# Reading a nanobody interface on an ArsR-type helix-turn-helix domain

The surface covered here is mostly helical: a greasy, partly aromatic strip on a C-terminal helix, a short loop beside it, and a neighboring patch rich in positive and polar side chains. The binder is a nanobody, a single antibody domain that reaches its target mainly through three loops, CDR1, CDR2 and CDR3. The target is an HTH arsR-type domain-containing protein from Bacteria; proteins of this family typically bind DNA and regulate transcription.

All the structures and outcomes below are computed predictions; nothing here was measured in an assay.

Residues are numbered sequentially along each chain, so the nanobody numbers do not follow an antibody scheme.

Target sequence: MIHKALSNKTRSDIMTWLKHPEDHFDEKPYLDQGLSFRTGICVGDIQAKSGLAQSVISSYLLTMQKAGLLESERIGKWTYYRRNEKQIKAFADYVQHQL

Starting nanobody sequence: QVQLQESGGGLVMTGGSLRLSCAVSGRTASIFAIAWFRQAPGKEREFVSGMLWFGGITYSADSVKDRFTISRDKTKNTVYLQMNSLKPEDTAVYYCAALAFIFDSSGKRVLAVAYWGQGTQVTVSS

In silico complex, binder last:
Amino acid sequence: MIHKALSNKTRSDIMTWLKHPEDHFDEKPYLDQGLSFRTGICVGDIQAKSGLAQSVISSYLLTMQKAGLLESERIGKWTYYRRNEKQIKAFADYVQHQL
Amino acid sequence: QVQLQESGGGLVMTGGSLRLSCAVSGRTASIFAIAWFRQAPGKEREFVSGMLWFGGITYSADSVKDRFTISRDKTKNTVYLQMNSLKPEDTAVYYCAALAFIFDSSGKRVLAVAYWGQGTQVTVSS
């Protein structure tokens, strides 16, 4: 059962983890597959770190992607999420150039 | 649909401080960022300070960046604007705004203010 405060905290945590993934995840498995943290973090690793059910984490990630905060890439069977750095930068440009 | 309600405005002396609040309710899942704008009499609405809905990245207009701080309580949907060292030039109606990606008239997905609050008056006197 999801509480609004827990949902807000978890989505904030996801953004924190994806800002500096080297502080939160092990890159070796990614490098072994010819990937890196630039690809993003797979849903399974995000779920494991959160300790929440996979369906809850998948819903959060999809919602954050639709809002423009995250982007995803599917490679084989796995989906990887990363911060949408282009849109985050566009936020600063938008507010400085409005009106 | 998102609702924004500002509070905390009022009269304050030059050099004083004031903290504005923006209560955000409704379907907040679509929000990309929250920002404060202000409009002085006879002037156009201008950006003051903003932040990503999640992620902690903040941005402030050069005119206020050393005096105003935007923040959010993670357990609540409340966004704050702490205003310090206030000047008469800061006198304005302050608006909370929710930024989201919406479609323009040509069908292009663009970042825009999707929702505005009603505004709260800040008056800085000598």

In the starting model, the target's Phe91 is the hub of the greasy strip. The binder's Phe32 and Ala33 (CDR1), Leu52 (CDR2), and Leu99 and Leu111 (CDR3) all pack against it. Phe32 also reaches the target's Gly68, Leu69, Gln87 and Ile88. On the polar side, the binder's Phe54 (CDR2) lies over the target's Asn8, Arg11, Ser12 and Leu69. Arg109 (CDR3) hydrogen-bonds to the backbone of the target's Lys66.

## Ala29Asp + Tyr59Thr

The first variant changes two loops. Ala29, in CDR1, only grazes the target's Thr63 and Ala67. Tyr59, in CDR2, packs on the target's Ala92 and Val95. One swap introduces a negative charge; the other trades a large aromatic ring for a small polar side chain.

The variant is a better predicted binder than the start, and both swaps are carried forward. Asp29 now forms a salt bridge with the target's Arg11, a natural pairing of opposite charges. Thr59 packs on Phe91 instead, and the binder's Phe37 gains contact with the target's Leu99. The salt bridge probably helps, but this pair alone cannot divide the credit.

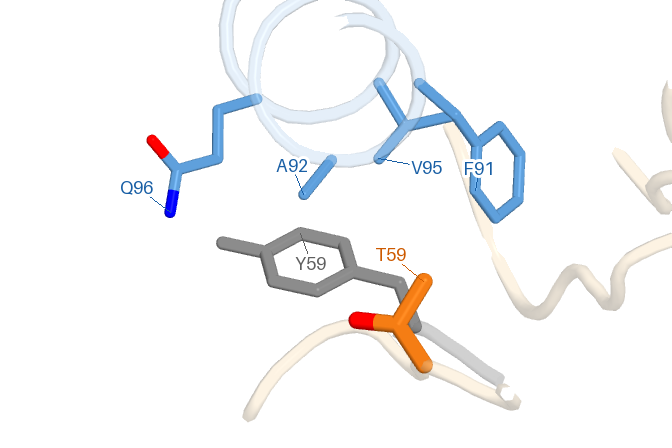
Close-up of Tyr59Thr, with the old side chain gray, the new one orange and the target's Phe91, Ala92, Val95 and Gln96 blue. Only one of the repeated predictions is pictured each time, with dashes for its possible hydrogen bonds; the text follows the consensus of the predictions, so the two can differ.

## Asp29Thr + Leu111Ser

This variant replaces the new Asp29, which holds the target's Arg11, with an uncharged threonine. It also changes Leu111 in CDR3, which packs on the target's Phe91, to a small polar serine.

Predicted binding is far poorer, so the best design so far stays as it was. The model no longer places the binder reliably, which leaves no new contacts to interpret. Losing a charge partner and a greasy side chain together could plausibly do this, though the two effects are not separated.

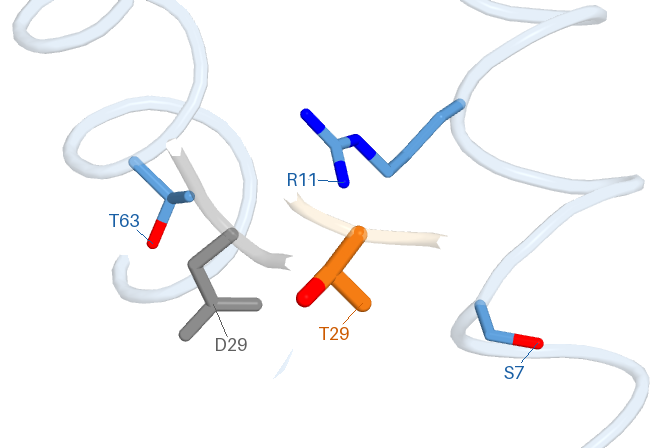
Close-up of Asp29Thr, showing the target's Ser7, Arg11 and Thr63.

## Ser30Met + Gly55Phe

Both positions sit at the edge of the contact. Ser30, in CDR1, brushes the target's Ala67, while Gly55, in CDR2, brushes Met15. Both swaps add bulk and greasy surface.

The variant is a far poorer predicted binder and is set aside. Its placement on the target is not dependable. A likely reason is that one or both larger side chains do not fit where the originals made only light contact.

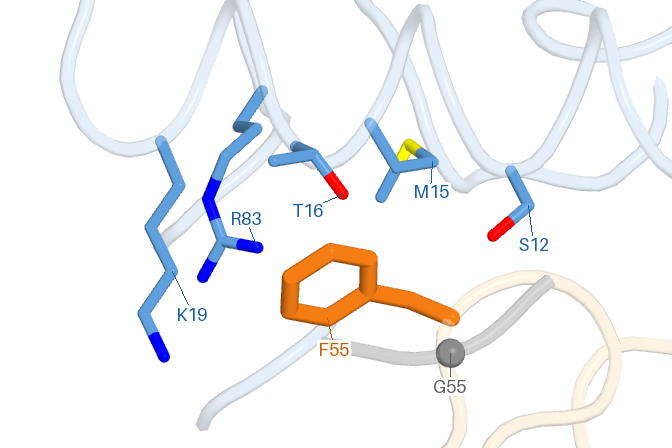
Close-up of Gly55Phe, showing the target's Ser12, Met15, Thr16, Lys19 and Arg83.

## Phe32Val + Gly50Val

Phe32 is the broad CDR1 contact, packing on the target's Gly68, Leu69, Gln87, Ile88 and Phe91. Gly50, in CDR2, lightly touches Phe91. The first swap shrinks an aromatic side chain; the second adds a branched one where there was none.

Binding is predicted to be greatly impaired, and the best design so far is unchanged. Again, no trustworthy arrangement emerges. Valine cannot cover as much surface as phenylalanine, which may matter here, but added bulk at position 50 could be equally to blame.

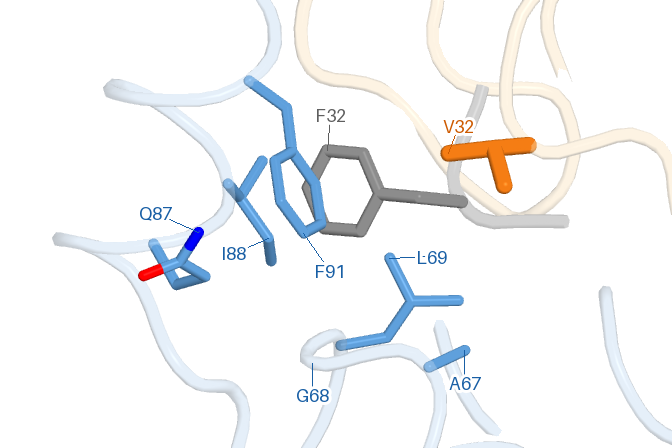
Close-up of Phe32Val, showing the target's Ala67, Gly68, Leu69, Gln87, Ile88 and Phe91.

## Gly55Ile

Here position 55 changes alone. Its glycine still just brushes the target's Met15, and the swap puts a branched, greasy side chain in its place.

This single swap makes a far poorer predicted binder, and Gly55 is kept. The model loses its confident placement of the nanobody. Because nothing else changes, the damage belongs to isoleucine at this position, most likely because the site tolerates little bulk.

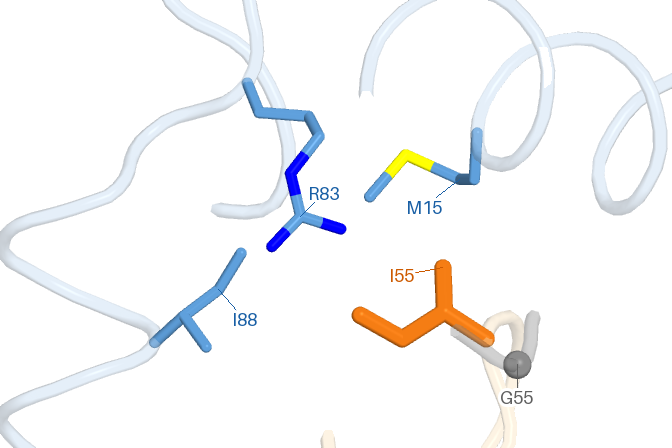
Close-up of Gly55Ile, showing the target's Met15, Arg83 and Ile88.

## Asp29Ser

Asp29 is also tested alone. It holds the salt bridge with the target's Arg11; serine is smaller and still polar, but carries no charge.

The variant is a poorer predicted binder, a plain setback rather than a collapse, so Asp29 stays. Ser29 only skims the target's Thr63 and Ala67, much as the original alanine did. The simplest inference is that the negative charge facing Arg11 is worth keeping, and that polarity alone does not replace it.

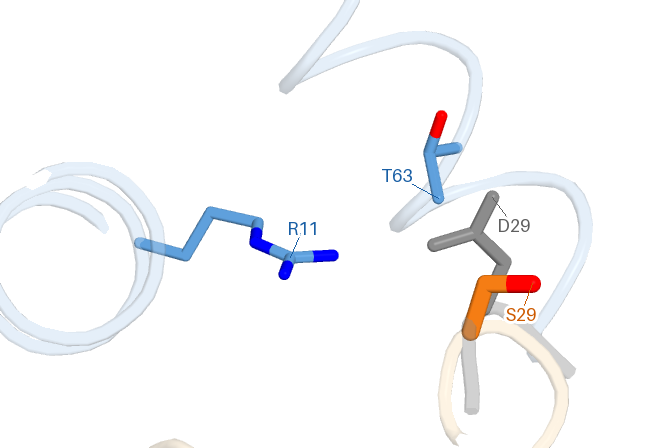
Close-up of Asp29Ser, showing the target's Arg11 and Thr63.

## Leu52Ser + Arg109Gly

Leu52, in CDR2, packs on the target's Leu69, Ile88 and Phe91. Arg109, in CDR3, hydrogen-bonds through its side chain to the backbone of Lys66. The variant makes the first residue small and polar and removes the side chain of the second.

Predicted binding falls dramatically, and neither swap is kept. The binder's position becomes uncertain, so no replacement contacts can be assigned. Serine offers less greasy surface and glycine has no side chain to make the old hydrogen bond; either loss, or both, may contribute.

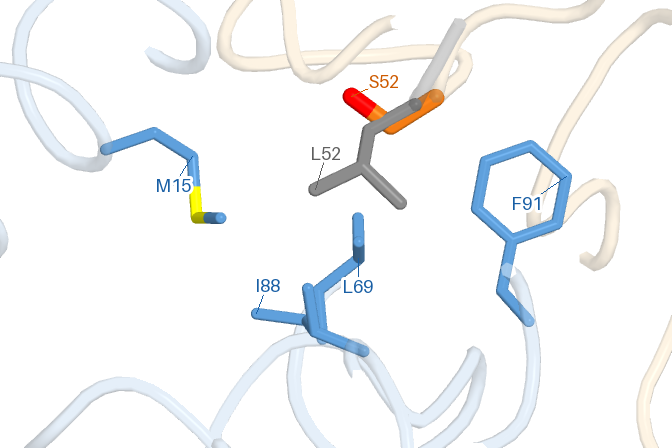
Close-up of Leu52Ser, showing the target's Met15, Leu69, Ile88 and Phe91.

## Gly55Ile + Thr59Asn

Isoleucine returns at position 55, where glycine brushes the target's Met15, now alongside a second CDR2 swap. Thr59 packs on Phe91; asparagine is a different small polar side chain.

The variant is far worse in predicted binding, and the best design so far stands. It has no reliable modelled placement. Gly55Ile alone already has this effect, so the pair says little about whether Asn59 would be acceptable by itself.

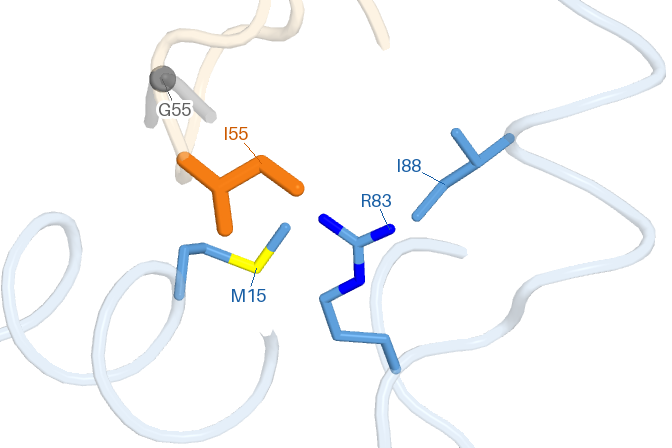
Close-up of Gly55Ile, with the variant laid onto the earlier design's pose and the target's Met15, Arg83 and Ile88 shown.

## Ile57Ser

Ile57, in CDR2, lies lightly against the target's Lys19, Arg83 and Ile88. The swap replaces its greasy side chain with a small polar one.

The variant is a better predicted binder, and Ser57 is carried forward. It still grazes Lys19 and Arg83 but no longer Ile88. Elsewhere, Thr59 gains packing on Ala92 and Phe101 on Ala67, while Leu52 and Leu111 lose theirs on Phe91. A small polar residue may suit this charged edge better, although the mixed contact changes do not settle the matter.

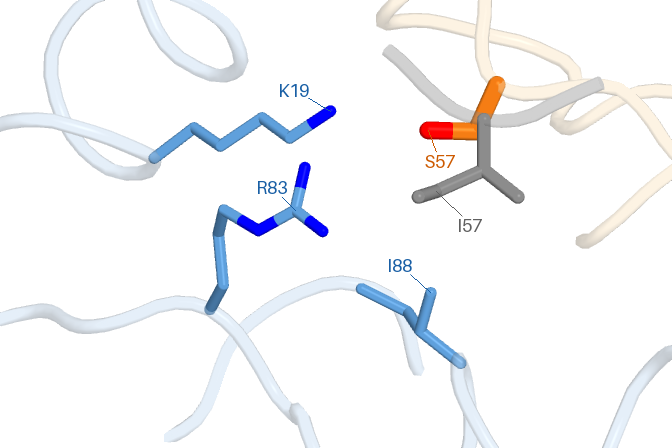
Close-up of Ile57Ser, showing the target's Lys19, Arg83 and Ile88.

## Phe103Val

Phe103 belongs to CDR3 but has no steady contact with the target. Valine keeps the greasy character and reduces the size.

Predicted binding is essentially unchanged, so the best design so far keeps Phe103. Val103 makes no steady contact either. Leu52 and Leu111 pack on the target's Phe91 in this model, while Leu111 gives up Tyr94. The small effect fits a position that does not directly hold the target.

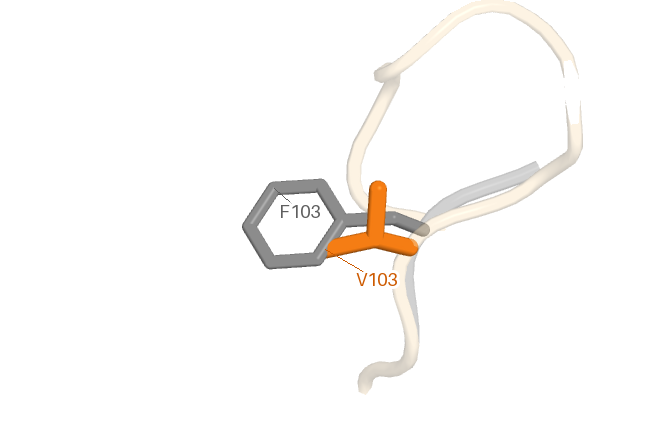
Close-up of Phe103Val, where no target residue is close enough to be drawn.

## Ser30Gly + Phe54Tyr

Ser30 skims the target's Ala67, and glycine removes its side chain. Phe54 packs on Asn8, Arg11, Ser12 and Leu69; tyrosine preserves the ring and adds a hydroxyl group.

The result is roughly level with the best design so far, and neither swap is adopted. Gly30 still skims Ala67, and Tyr54 keeps Asn8 and Arg11. Gly55 gains a backbone hydrogen bond to Ser12, and Leu52 and Leu111 pack on Phe91, but Thr59 loses Ala92 and Leu111 loses Tyr94. These gains and losses may roughly offset one another.

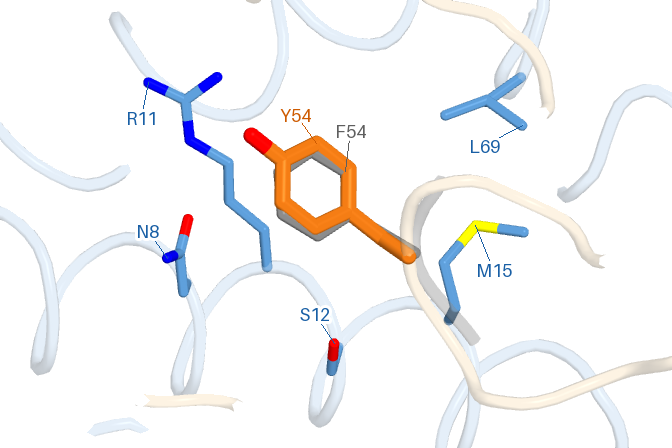
Close-up of Phe54Tyr, showing the target's Asn8, Arg11, Ser12, Met15 and Leu69.

## Ser30Gly + Arg109Pro

The same glycine at position 30, again beside the target's Ala67, is now paired with a CDR3 change. Arg109 hydrogen-bonds to the backbone of Lys66, whereas proline has a compact, uncharged side chain.

This variant is a poorer predicted binder, and Arg109 remains. Pro109 has no steady target contact, and Phe101 loses its packing on Ala67, though Leu111 gains Phe91. Proline's side chain cannot replace arginine's hydrogen bond, a plausible reason for the decline, but Arg109Pro is not tested alone.

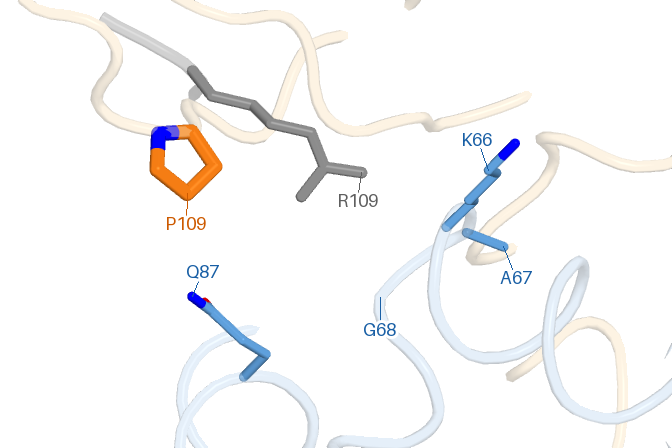
Close-up of Arg109Pro, showing the target's Lys66, Ala67, Gly68 and Gln87.

## Phe54Tyr + Ala112Lys

Tyrosine is tried again at position 54, over the target's Asn8, Arg11, Ser12 and Leu69. Its new partner is in CDR3: Ala112 lightly touches Tyr94, and lysine is longer and positively charged.

The variant is predicted to improve binding, and both swaps join the best design so far. Tyr54 retains Asn8, Arg11 and Leu69 but not Ser12, while Lys112 still only brushes Tyr94. The contacts do not explain the gain, nor do they show which swap supplies it.

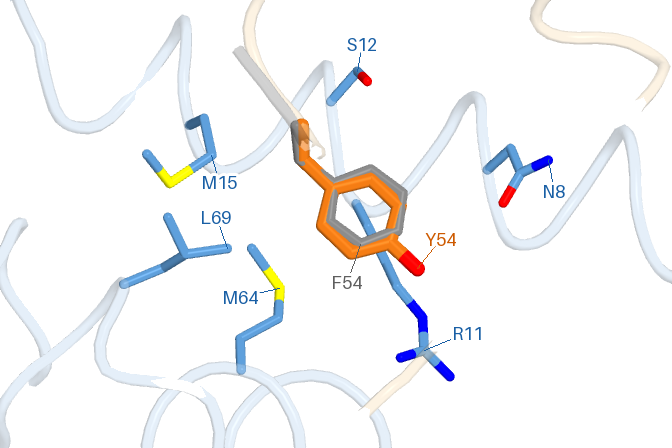
Close-up of Phe54Tyr, showing the target's Asn8, Arg11, Ser12, Met15, Met64 and Leu69.

## Ala100Lys

Ala100, in CDR3, has no steady contact with the target. The swap gives it a long, positively charged side chain.

This is a better predicted binder, and Lys100 is carried forward. Yet the lysine makes no steady target contact either, so the modelled interface offers no direct explanation.

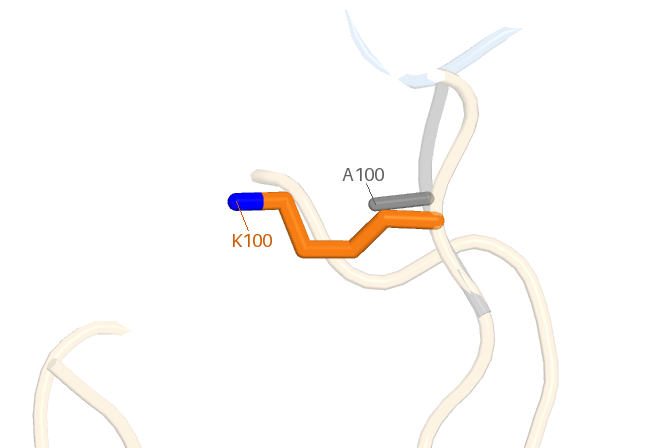
Close-up of Ala100Lys, where no target residue is close enough to be drawn.

## Ile31Leu

Ile31, in CDR1, lightly touches the target's Ala67 and Leu69. Leucine has the same size and greasy character, with a different branching pattern.

Predicted binding stays about the same, and Ile31 is retained. Leu31 touches the same two residues, as might be expected from such a conservative swap.

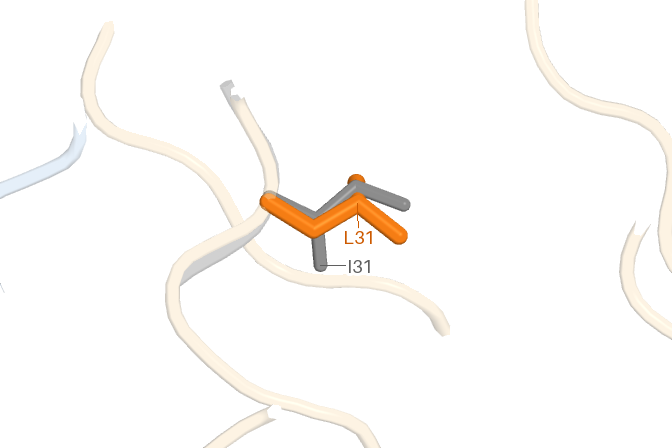
Close-up of Ile31Leu, where no target residue is close enough to be drawn.

## Phe32Leu + Tyr54Arg

Two aromatic side chains change together. Phe32 packs on the target's Gly68, Leu69, Gln87, Ile88 and Phe91, and Tyr54 on Arg11 and Leu69. Leucine remains greasy but loses the ring; arginine brings a positive charge close to Arg11.

The variant is a far poorer predicted binder, and both aromatics stay. The model gives no dependable placement. Loss of aromatic packing and repulsion between like charges are both reasonable suspects, but the pair cannot separate them.

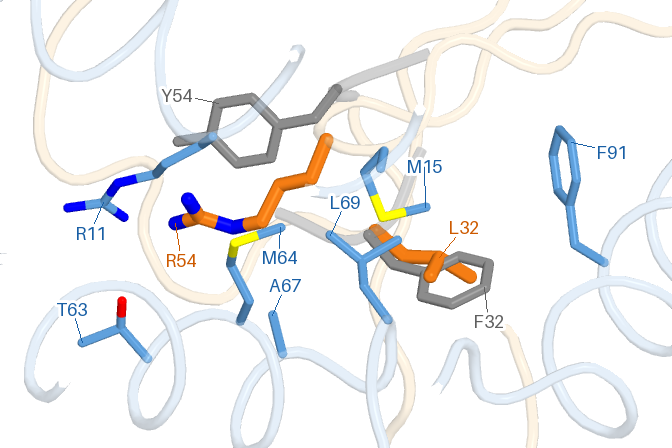
Close-up of Phe32Leu + Tyr54Arg, with the variant laid onto the earlier design's pose and the target's Arg11, Met15, Thr63, Met64, Ala67, Leu69 and Phe91 shown.

## The overall best design

The overall best is the variant completed by Ala100Lys. It combines Ala29Asp, Tyr59Thr, Ile57Ser, Phe54Tyr, Ala112Lys and Ala100Lys, and is a far better predicted binder than the start.

Final nanobody sequence: QVQLQESGGGLVMTGGSLRLSCAVSGRTDSIFAIAWFRQAPGKEREFVSGMLWYGGSTTSADSVKDRFTISRDKTKNTVYLQMNSLKPEDTAVYYCAALKFIFDSSGKRVLKVAYWGQGTQVTVSS

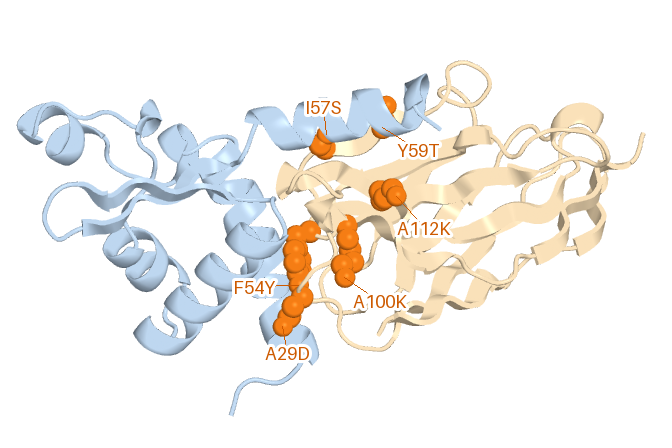
The whole final complex, with the target pale blue, the binder pale orange and the side chains that differ from the start shown as orange spheres.

## What this target wants from a binder

The predictions favor a greasy core around the target's Phe91. In the final model, the binder's Phe32, Leu52, Leu99 and Leu111 supply much of it. Keep a broad aromatic at position 32 and greasy side chains at 52 and 111; replacements there fail, though always alongside another swap.

Facing the target's Arg11, position 29 favors a negative charge: aspartate outperforms serine when tested alone. Position 54 accommodates phenylalanine or tyrosine, while arginine appears only in a failed pair. At position 109, arginine's hydrogen bond to the backbone of Lys66 looks worth keeping, again with the caution that its replacements are tested in pairs.

Along the CDR2 edge, keep Gly55 free of bulk, a lesson supported by isoleucine alone. Small polar residues fit nearby: Ser57 helps on its own, and Thr59 contacts Phe91 and Ala92 and hydrogen-bonds to Gln96 in the final model. Finally, Lys100 is favored without any steady contact to account for it, so a useful position need not touch the target.